Designing an antibody Fv against a DUF6795 domain-containing protein

The target is a DUF6795 domain-containing protein from Stappiaceae: MAAVISVVLGTNAMALFGTNVIFSEVSGTVIKNGQPVEGAKVLQITLWSKPGEVPEKAVLTDKNGQFSFPEISRPAGFSNFLPGEITIVQKINIEFDGKEYRGWLNTKTNYEREGERNRPLRFICDLDHTPSNTGDDFGVCRLA

The starting binder is an antibody Fv: VH: QVQLQESGPGLVKPSETLSLTCTVSGFSINNVPLHWVRQAPGKGLEWLGVIVNDEFKDYNTPFTSRLTISVDTSKNQFSLKLSSVTAADTAVYYCARLANQDSSHWGQGTLVTVSS VL: EIVLTQSPDFQSVTPKEKVTITCRASQSVSSYLHWYQQKPDQSPKLLIKHASTLLSGIPSRFSGSGSGTDFTLTINSLEAEDAATYYCQQNFNFPFTFGQGTKLEIK

Structure prediction before any mutation:
């Protein structure tokens, strides 16, 4: 009771009583040669500064090359108010035909829904794209 | 004792590459967003870019073709290279750990002058 | 890119007066807005994090308020040592951005 009351008076009180979004909802389409890719394995990898909480997830693309991952969220805790950096390394990787592709790499520094890019995470992942590894072009997926 | 310290040449010729190193002590740079910020004389602060683990990199739009940020985890250092410099790149350059939940730490800044 | 616009650009102020500096974001940054103080020839110093949380060691005459797009830094009863340039900064989304700065001078 007393700890909850103290936390409510802080500037981050809503975050401590609400939900921390660790990885916003993801949807996307995998293409190759301009055509959807069925059966590609899409991996969602989350490295959160708090240990052991987020297992890797994988799905296969459907007939239309589509994949999705639900939002990953956790109850806000007392530790949100304590000193510490919010750092969530977020990865979308793709495996197809014996090859591995970096899809998307991000570092989320907030717990807000859609706070990665202030927009829905809807990807077009073109397996023929060769990233330049300059600017923000580090993988085969781009926000649509 | 957290400390960030910039080092590198203070004078760079036009068209050449500006190269700076930030040496970090007091924390490991692993999984920590690390930033470069600059300030032209008499002007405001300009964010240049960020790096995490020599993997995630994001550069301010005007610099995407000229800027490279990299990490040497064995030395707990990260670096800046800005190619094809002009007089407009004359500024004090800061390395920093910017505020998110805790506090921020900035280096002292180093003036780099671009001059013939 | 989230543009932060500060007001005013410059203000000459008598000691003990109240000073208000505003920062407006081009889109919501929730509470992920911070205030820095920079004195001549020094690195920026964080005063206020997350719109309203005063950092340890910062005088209580400084306060911050706002959320979303409209933010205010207030100095109640200005001291001579508060002569500096003040910047807002958002870390909601990359690229991180700073306001253009507000320079305060003492009359």
């Amino acid at each position: 009771m007393a700890a909850v009351i103290s936390v409510v008076l802080g500037t981050n009180a809503m975050a401590l009583f609400g939900t921390n979004v660790i990885f916003s909802e993801v949807s996307g389409t995998v293409i190759k040669n301009g055509q959807p890719v069925e059966g590609a394995k899409v991996l969602q990898i989350t490295l959160w500064s708090k240990p052991g909480e987020v297992p890797e997830k994988a799905v296969l693309t459907d007939k239309n090359g589509q994949f999705s991952f639900p939002e990953i969220s956790r109850p806000a805790g007392f530790s949100n108010f304590l000193p510490g950096e919010i750092t969530i390394v977020q990865k979308i990787n793709i495996e197809f035909d014996g090859k591995e592709y970096r899809g998307w790499l991000n570092t989320k520094t907030n717990y807000e829904r859609e706070g990665e890019r202030n927009r829905p995470l809807r990807f077009i992942c073109d397996l023929d794209h060769t990233p330049s590894n300059t600017g923000d072009d580090f993988g085969v997926c781009r926000l649509a | 004792q957290v400390q960030l310290q910039e080092s590198g040449p203070g004078l760079v010729k036009p068209s050449e590459t500006l190269s700076l190193t930030c040496t970090v002590s007091g924390f490991s740079i692993n999984n920590v967003p690390l930033h470069w910020v600059r300030q032209a004389p008499g002007k405001g602060l300009e964010w240049l870019g960020v790096i995490v683990n020599d993997e995630f990199k994001d550069y301010n739009t005007p610099f995407t073709s000229r800027l490279t940020i990299s990490v040497d985890t064995s030395k707990n250092q990260f670096s800046l290279k800005l190619s094809s410099v002009t007089a407009a790149d004359t500024a004090v350059y800061y390395c920093a750990r910017l505020a998110n939940q805790d506090s921020s730490h900035w280096g002292q800044g180093t003036l780099v002058t671009v001059s013939s | 890119e989230i543009v932060l616009t500060q007001s005013p650009d410059f203000q000459s102020v008598t000691p003990k007066e109240k000073v208000t500096i505003t920062c407006r974001a081009s889109q919501s940054v929730s509470s992920y807005l911070h205030w820095y103080q920079q004195k001549p020839d020094q690195s920026p110093k964080l005063l206020i994090k997350h719109a309203s949380t005063l950092l340890s060691g910062i005088p209580s005459r400084f306060s911050g308020s706002g959320s979303g797009t409209d933010f205010t830094l207030t100095i109640n009863s200005l001291e001579a040592e508060d002569a500096a340039t003040y910047y807002c900064q958002q870390n909601f989304n990359f690229p991180f951005t700073f306001g253009q700065g507000t320079k305060l001078e003492i009359k």

The site combines target strands, which carry L47, K91 and L105 to T107, with loops that include S49, G84 to T87 and much of T109 to N118. Numbering runs sequentially along each chain and follows no antibody scheme. All structures here are computer models, and every outcome is a prediction drawn from them rather than a measurement.

At the start, heavy-chain R97 forms a salt bridge with target E85, and heavy-chain E55 forms one with target K91. Heavy-chain P33 rests against target E85 and T87, while heavy-chain F56 lies along target L105, N106 and T107. Light-chain Y32 and F92 both meet target N110 and E112. Each variant is built on the best design so far, called the parent sequence, and compared with it.

The first variant combines heavy-chain F56I with light-chain F92T, and it underperforms badly in silico. The swaps remove the ring along the target's L105 to T107 strand and the ring against target N110, E112, G115 and N118. Smaller, beta-branched side chains may cover these surfaces poorly, but the variant cannot be placed reliably on the target, so its contacts are unknown.

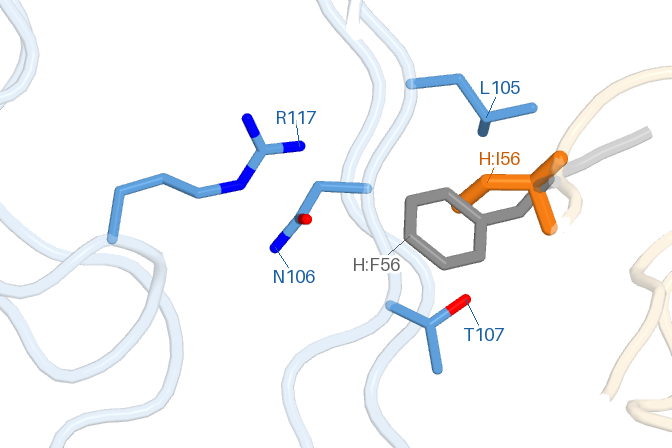
Heavy-chain F56I beside target L105, N106 and T107, with the old side chain gray, the new one orange and target residues blue. The close-ups each come from a single predicted structure, whose polar contacts are dashed; the text goes by what most predictions agree on, which may be fewer bonds.

Light-chain F92N with N93Y is predicted to destabilize the complex severely. In the parent sequence, F92 is well seated on the target, whereas N93 only grazes target G115 to N118. No dependable model of the new interface emerges. A ring at position 93 apparently cannot stand in for one at 92, though either swap could be harmful.

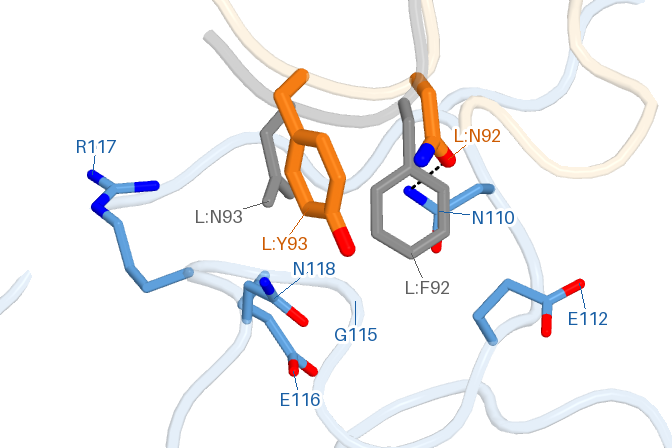
Light-chain F92N and N93Y near target N110, E112 and G115 to N118.

Pairing light-chain S52E with N91D also underperforms by a wide margin in silico. S52 has no consistent target partner and N91 just brushes target T109, so the old contacts do not explain the loss, and the new ones are uncertain. Added negative charge may be unwelcome at a site containing target E85, E112 and E116.

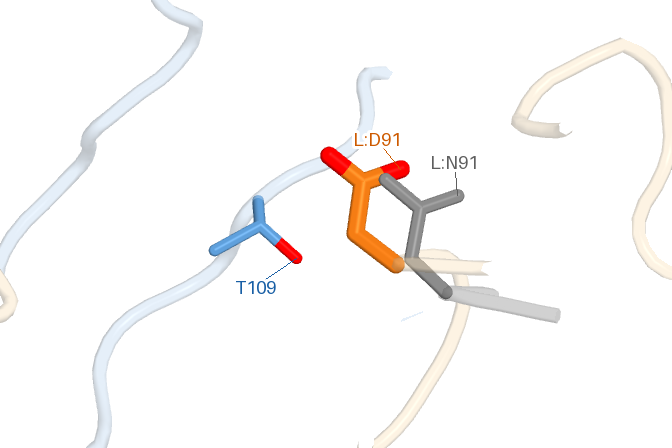
Light-chain N91D beside target T109.

Heavy-chain N100T and light-chain Y32F together are predicted to be strongly destabilizing. N100 originally leans on target E85, and Y32 on target N110 and E112. The swaps look mild, exchanging an amide for a branched alcohol and deleting a hydroxyl, yet the variant has no clear binding position. One or both of the original polar groups may matter.

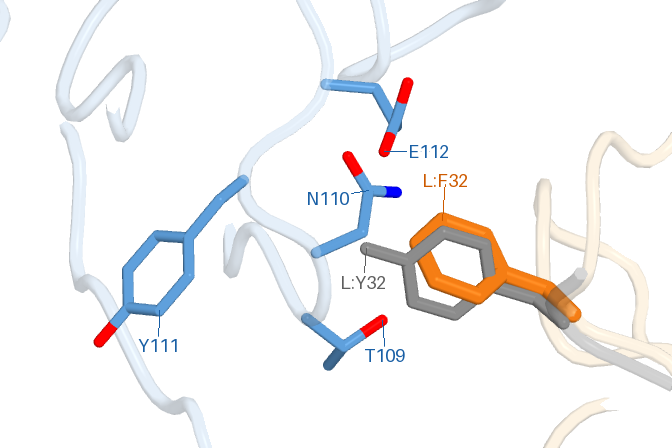
Light-chain Y32F, laid onto the parent's pose, with target T109 to E112.

With heavy-chain P33Y and F56Q, the design falls far behind the parent sequence in silico. A bulky ring replaces the compact proline next to target E85 and T87, and a flexible amide replaces the flat surface against target L105 to T107. Crowding and lost packing are both plausible, but there is no trustworthy structure to distinguish them.

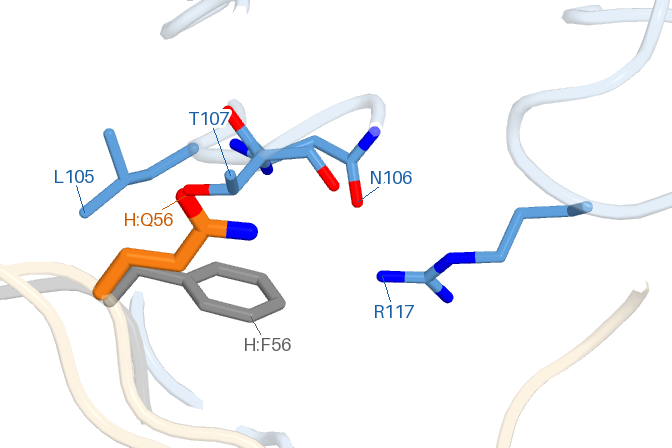
Heavy-chain F56Q, laid onto the parent's pose, with target L105, N106 and T107.

Heavy-chain P33Y, this time with heavy-chain Q101V, underperforms in silico. Q101 has only a glancing contact with target G84, so suspicion falls more naturally on tyrosine in the proline's place beside target E85 and T87. That remains an inference, since the swaps come together and the new geometry is unresolved.

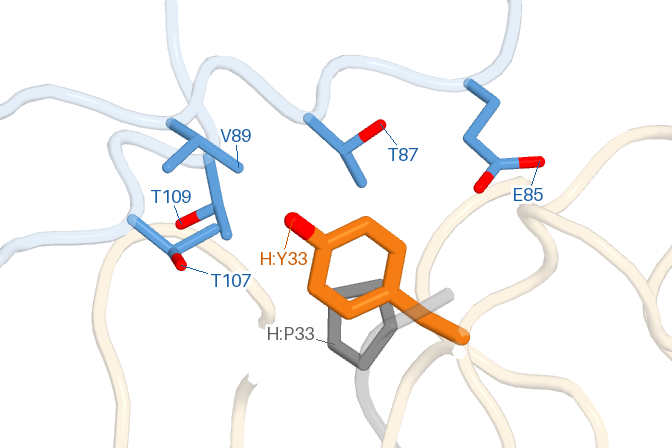
Heavy-chain P33Y among target E85, T87, V89, T107 and T109.

Combining heavy-chain P33W with light-chain F92S is predicted to destabilize the complex greatly. Tryptophan brings still more bulk toward target E85 and T87, while serine gives up most of the surface that meets target N110 and E112. Either could spoil the fit, and the modelling settles on no convincing arrangement.

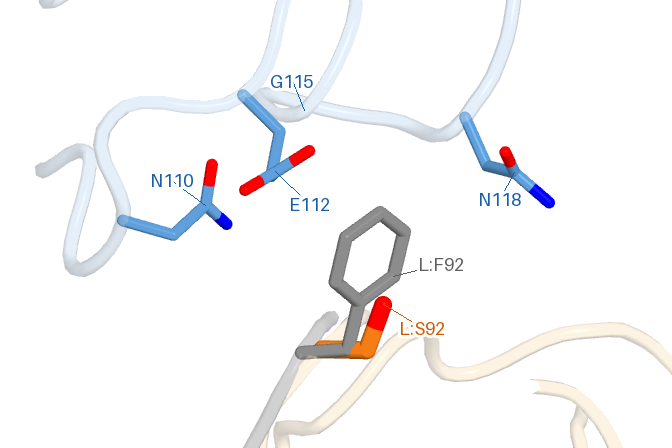
Light-chain F92S, laid onto the parent's pose, with target N110, E112, G115 and N118.

Light-chain N91Q with F94N performs about level with the parent sequence in silico and is not kept. Q91 skims target E85 as well as T109. N94 only brushes target T107 and T109, where F94 sat firmly against T109. Elsewhere, heavy-chain H35 gains contact with target E85, and heavy-chain A99 forms a backbone-to-backbone hydrogen bond with it, which may offset the lost packing.

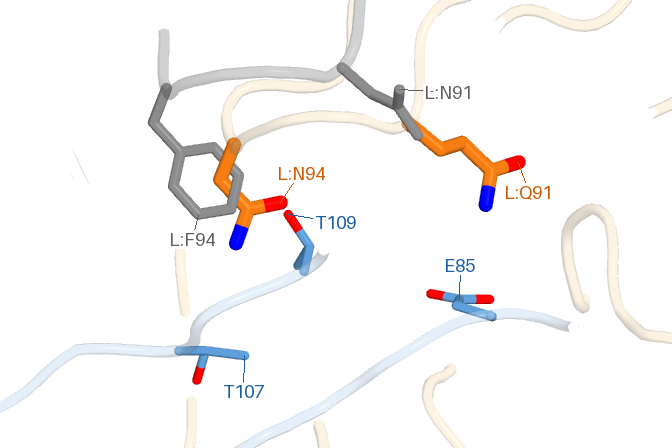
Light-chain N91Q and F94N near target E85, T107 and T109.

The variant carrying heavy-chain R97Y and light-chain Y32G underperforms heavily in silico. Tyrosine cannot reproduce arginine's salt bridge to target E85, and glycine has no side chain to lay against target N110 and E112. Both losses are likely to be costly, although the resulting interface is too uncertain to inspect. The starting design is still the parent sequence.

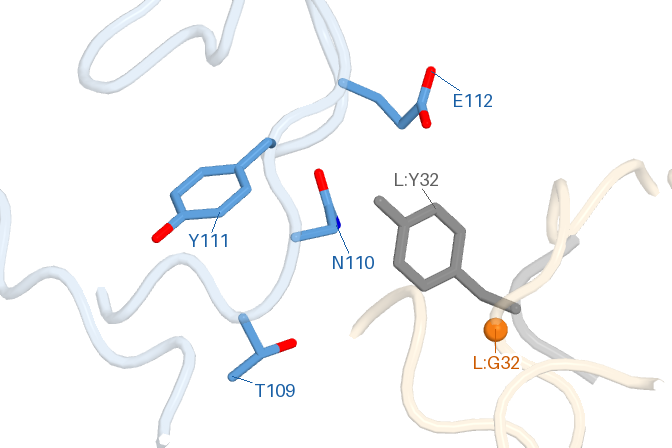
Light-chain Y32G beside target T109 to E112.

Heavy-chain N31L with Q101Y outperforms by a large margin in silico and becomes the parent sequence. N31 merely grazed target T87, but L31 nestles against target L47 and S49. Leucine against leucine buries nonpolar surface, which a small polar amide does poorly. Y101, like the glutamine before it, hardly reaches target G84. The contacts point toward L31, but neither swap is tested alone, so the gain belongs to the pair.

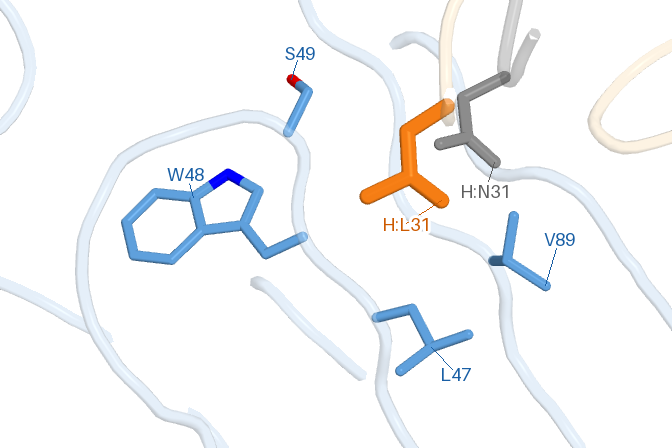
Heavy-chain N31L with target L47, W48, S49 and V89.

On this background, heavy-chain F56L plus R97Y is predicted to destabilize the complex sharply. Leucine stays hydrophobic but lacks the flat face that F56 presents to target L105 to T107, and the charge pairing with target E85 is again removed. No reliable bound structure results. R97Y has now appeared in both of two poor variants, which suggests that the salt bridge matters without isolating its effect.

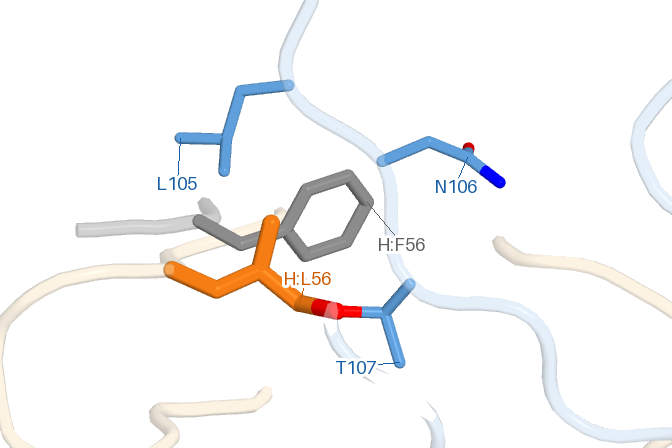
Heavy-chain F56L beside target L105, N106 and T107.

The single swap light-chain N91H is predicted to stabilize the complex, and it is carried forward. In the current parent sequence, N91 makes a backbone hydrogen bond to target T109, whereas H91 touches that residue only lightly. The benefit therefore seems indirect. Light-chain Y32 gains a hydrogen bond to target E112 as light-chain S30 loses its own, and light-chain N93 gains one to target N110. Histidine may help by repositioning its neighbours.

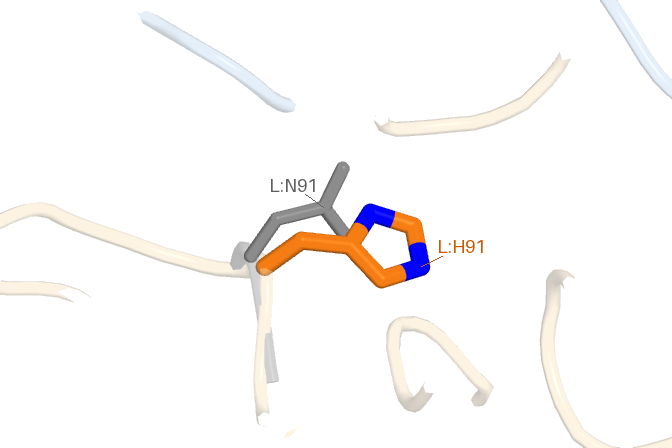
Light-chain N91H, with no target residue close enough to be drawn.

Light-chain F92Y leaves predicted stability essentially unchanged, so the parent sequence stays. Tyrosine preserves the backbone hydrogen bonds to target T109 and N110 and the ring contacts with N110 and E112. It also reaches target N118 and hydrogen bonds to it. An extra bond need not bring a net gain, perhaps because both partners must give up water to form it.

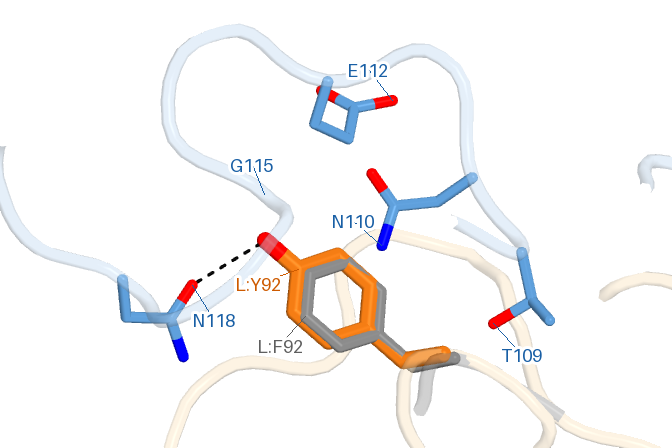
Light-chain F92Y with target T109, N110, E112 and N118.

Heavy-chain P33Q together with light-chain F92Y outperforms in silico, and both swaps enter the parent sequence. Q33 keeps proline's contacts with target E85 and T87. It adds a hydrogen bond from its own backbone to target E85, and others to target T87 and the backbone of I86. Heavy-chain V52 also settles against target T87, while Y92 behaves as before. Because F92Y alone is neutral, P33Q appears to supply the gain, at least alongside Y92. Glutamine offers a backbone NH and a side-chain amide, both absent from proline, and is slimmer than the aromatic residues tried here.

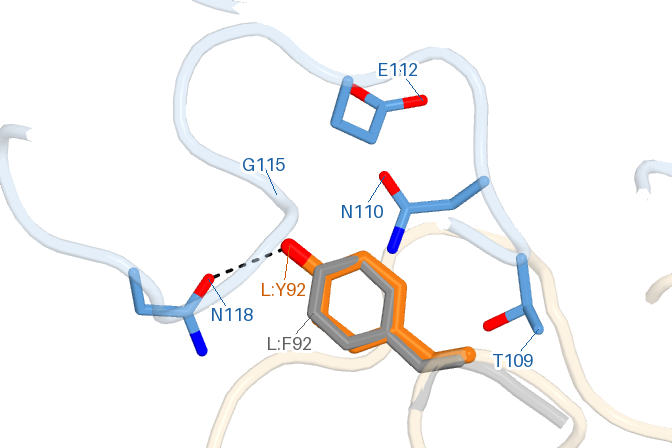
Light-chain F92Y near target T109, N110, E112, G115 and N118.

Light-chain Y92L, made alone, underperforms drastically in silico and is dropped. Y92's contacts with target T109, N110, E112 and N118 vanish, and the binder shifts so that L92 makes a backbone-to-backbone hydrogen bond with target G135. Heavy-chain Q33, V52 and F56 lose their respective contacts with target E85, T87 and L105. Since phenylalanine and tyrosine both serve here, an aromatic ring probably helps hold the whole Fv in register in a way that leucine cannot.

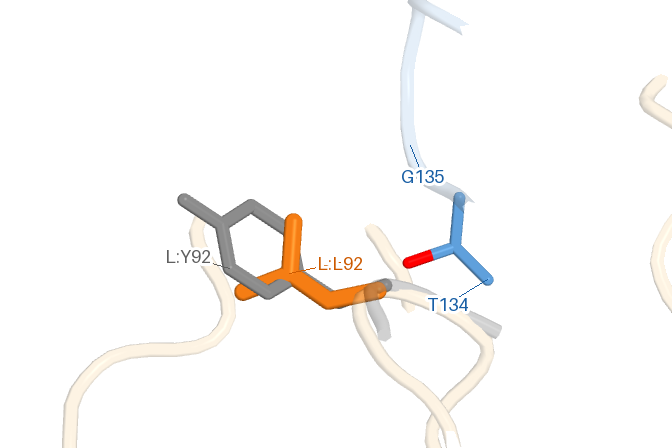
Light-chain Y92L, with the old binder laid onto the new pose, near target T134 and G135.

Heavy-chain S103N with light-chain F94L roughly matches the parent sequence in silico and is not adopted. Neither residue at heavy-chain 103 engages the target consistently, and L94 rests against target T107 and T109 just as F94 does. At this position, leucine seems an adequate substitute for a ring.

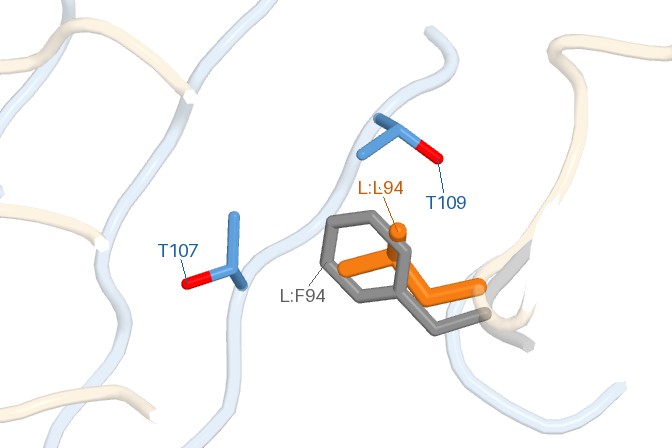
Light-chain F94L beside target T107 and T109.

The best design carries heavy-chain N31L, P33Q and Q101Y with light-chain N91H and F92Y, and it far outperforms the starting design in silico. Its interface is modelled with confidence, and its sequence is: VH: QVQLQESGPGLVKPSETLSLTCTVSGFSINLVQLHWVRQAPGKGLEWLGVIVNDEFKDYNTPFTSRLTISVDTSKNQFSLKLSSVTAADTAVYYCARLANYDSSHWGQGTLVTVSS VL: EIVLTQSPDFQSVTPKEKVTITCRASQSVSSYLHWYQQKPDQSPKLLIKHASTLLSGIPSRFSGSGSGTDFTLTINSLEAEDAATYYCQQHYNFPFTFGQGTKLEIK

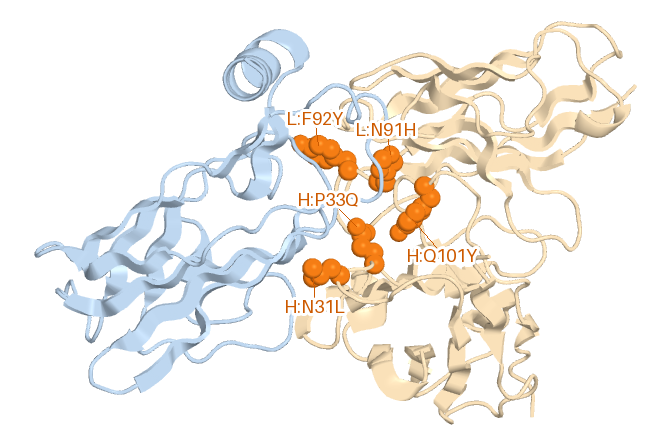
The whole final complex, with the target pale blue, the binder pale orange and side chains that differ from the start shown as orange spheres.

Against this target, the predictions favor an aromatic residue at light-chain 92, either phenylalanine or tyrosine, lying against target N110 and E112. They favor glutamine at heavy-chain 33 to hydrogen bond with the target's E85 to T87 loop, and histidine at light-chain 91, apparently for its effect on nearby residues. Leucine at heavy-chain 31, reaching target L47 and S49, is favored in combination with tyrosine at heavy-chain 101.

The models also support keeping heavy-chain F56 along the target strand, heavy-chain R97 opposite target E85 and light-chain Y32 beside target E112, although that evidence comes from paired swaps. Heavy-chain E55 retains its salt bridge to target K91 but is never varied, and light-chain 94 accepts leucine as well as phenylalanine. The clearest thing to avoid is a nonaromatic residue at light-chain 92. With less certainty, the predictions also discourage bulky rings at heavy-chain 33 and the pair of acidic residues at light-chain 52 and 91.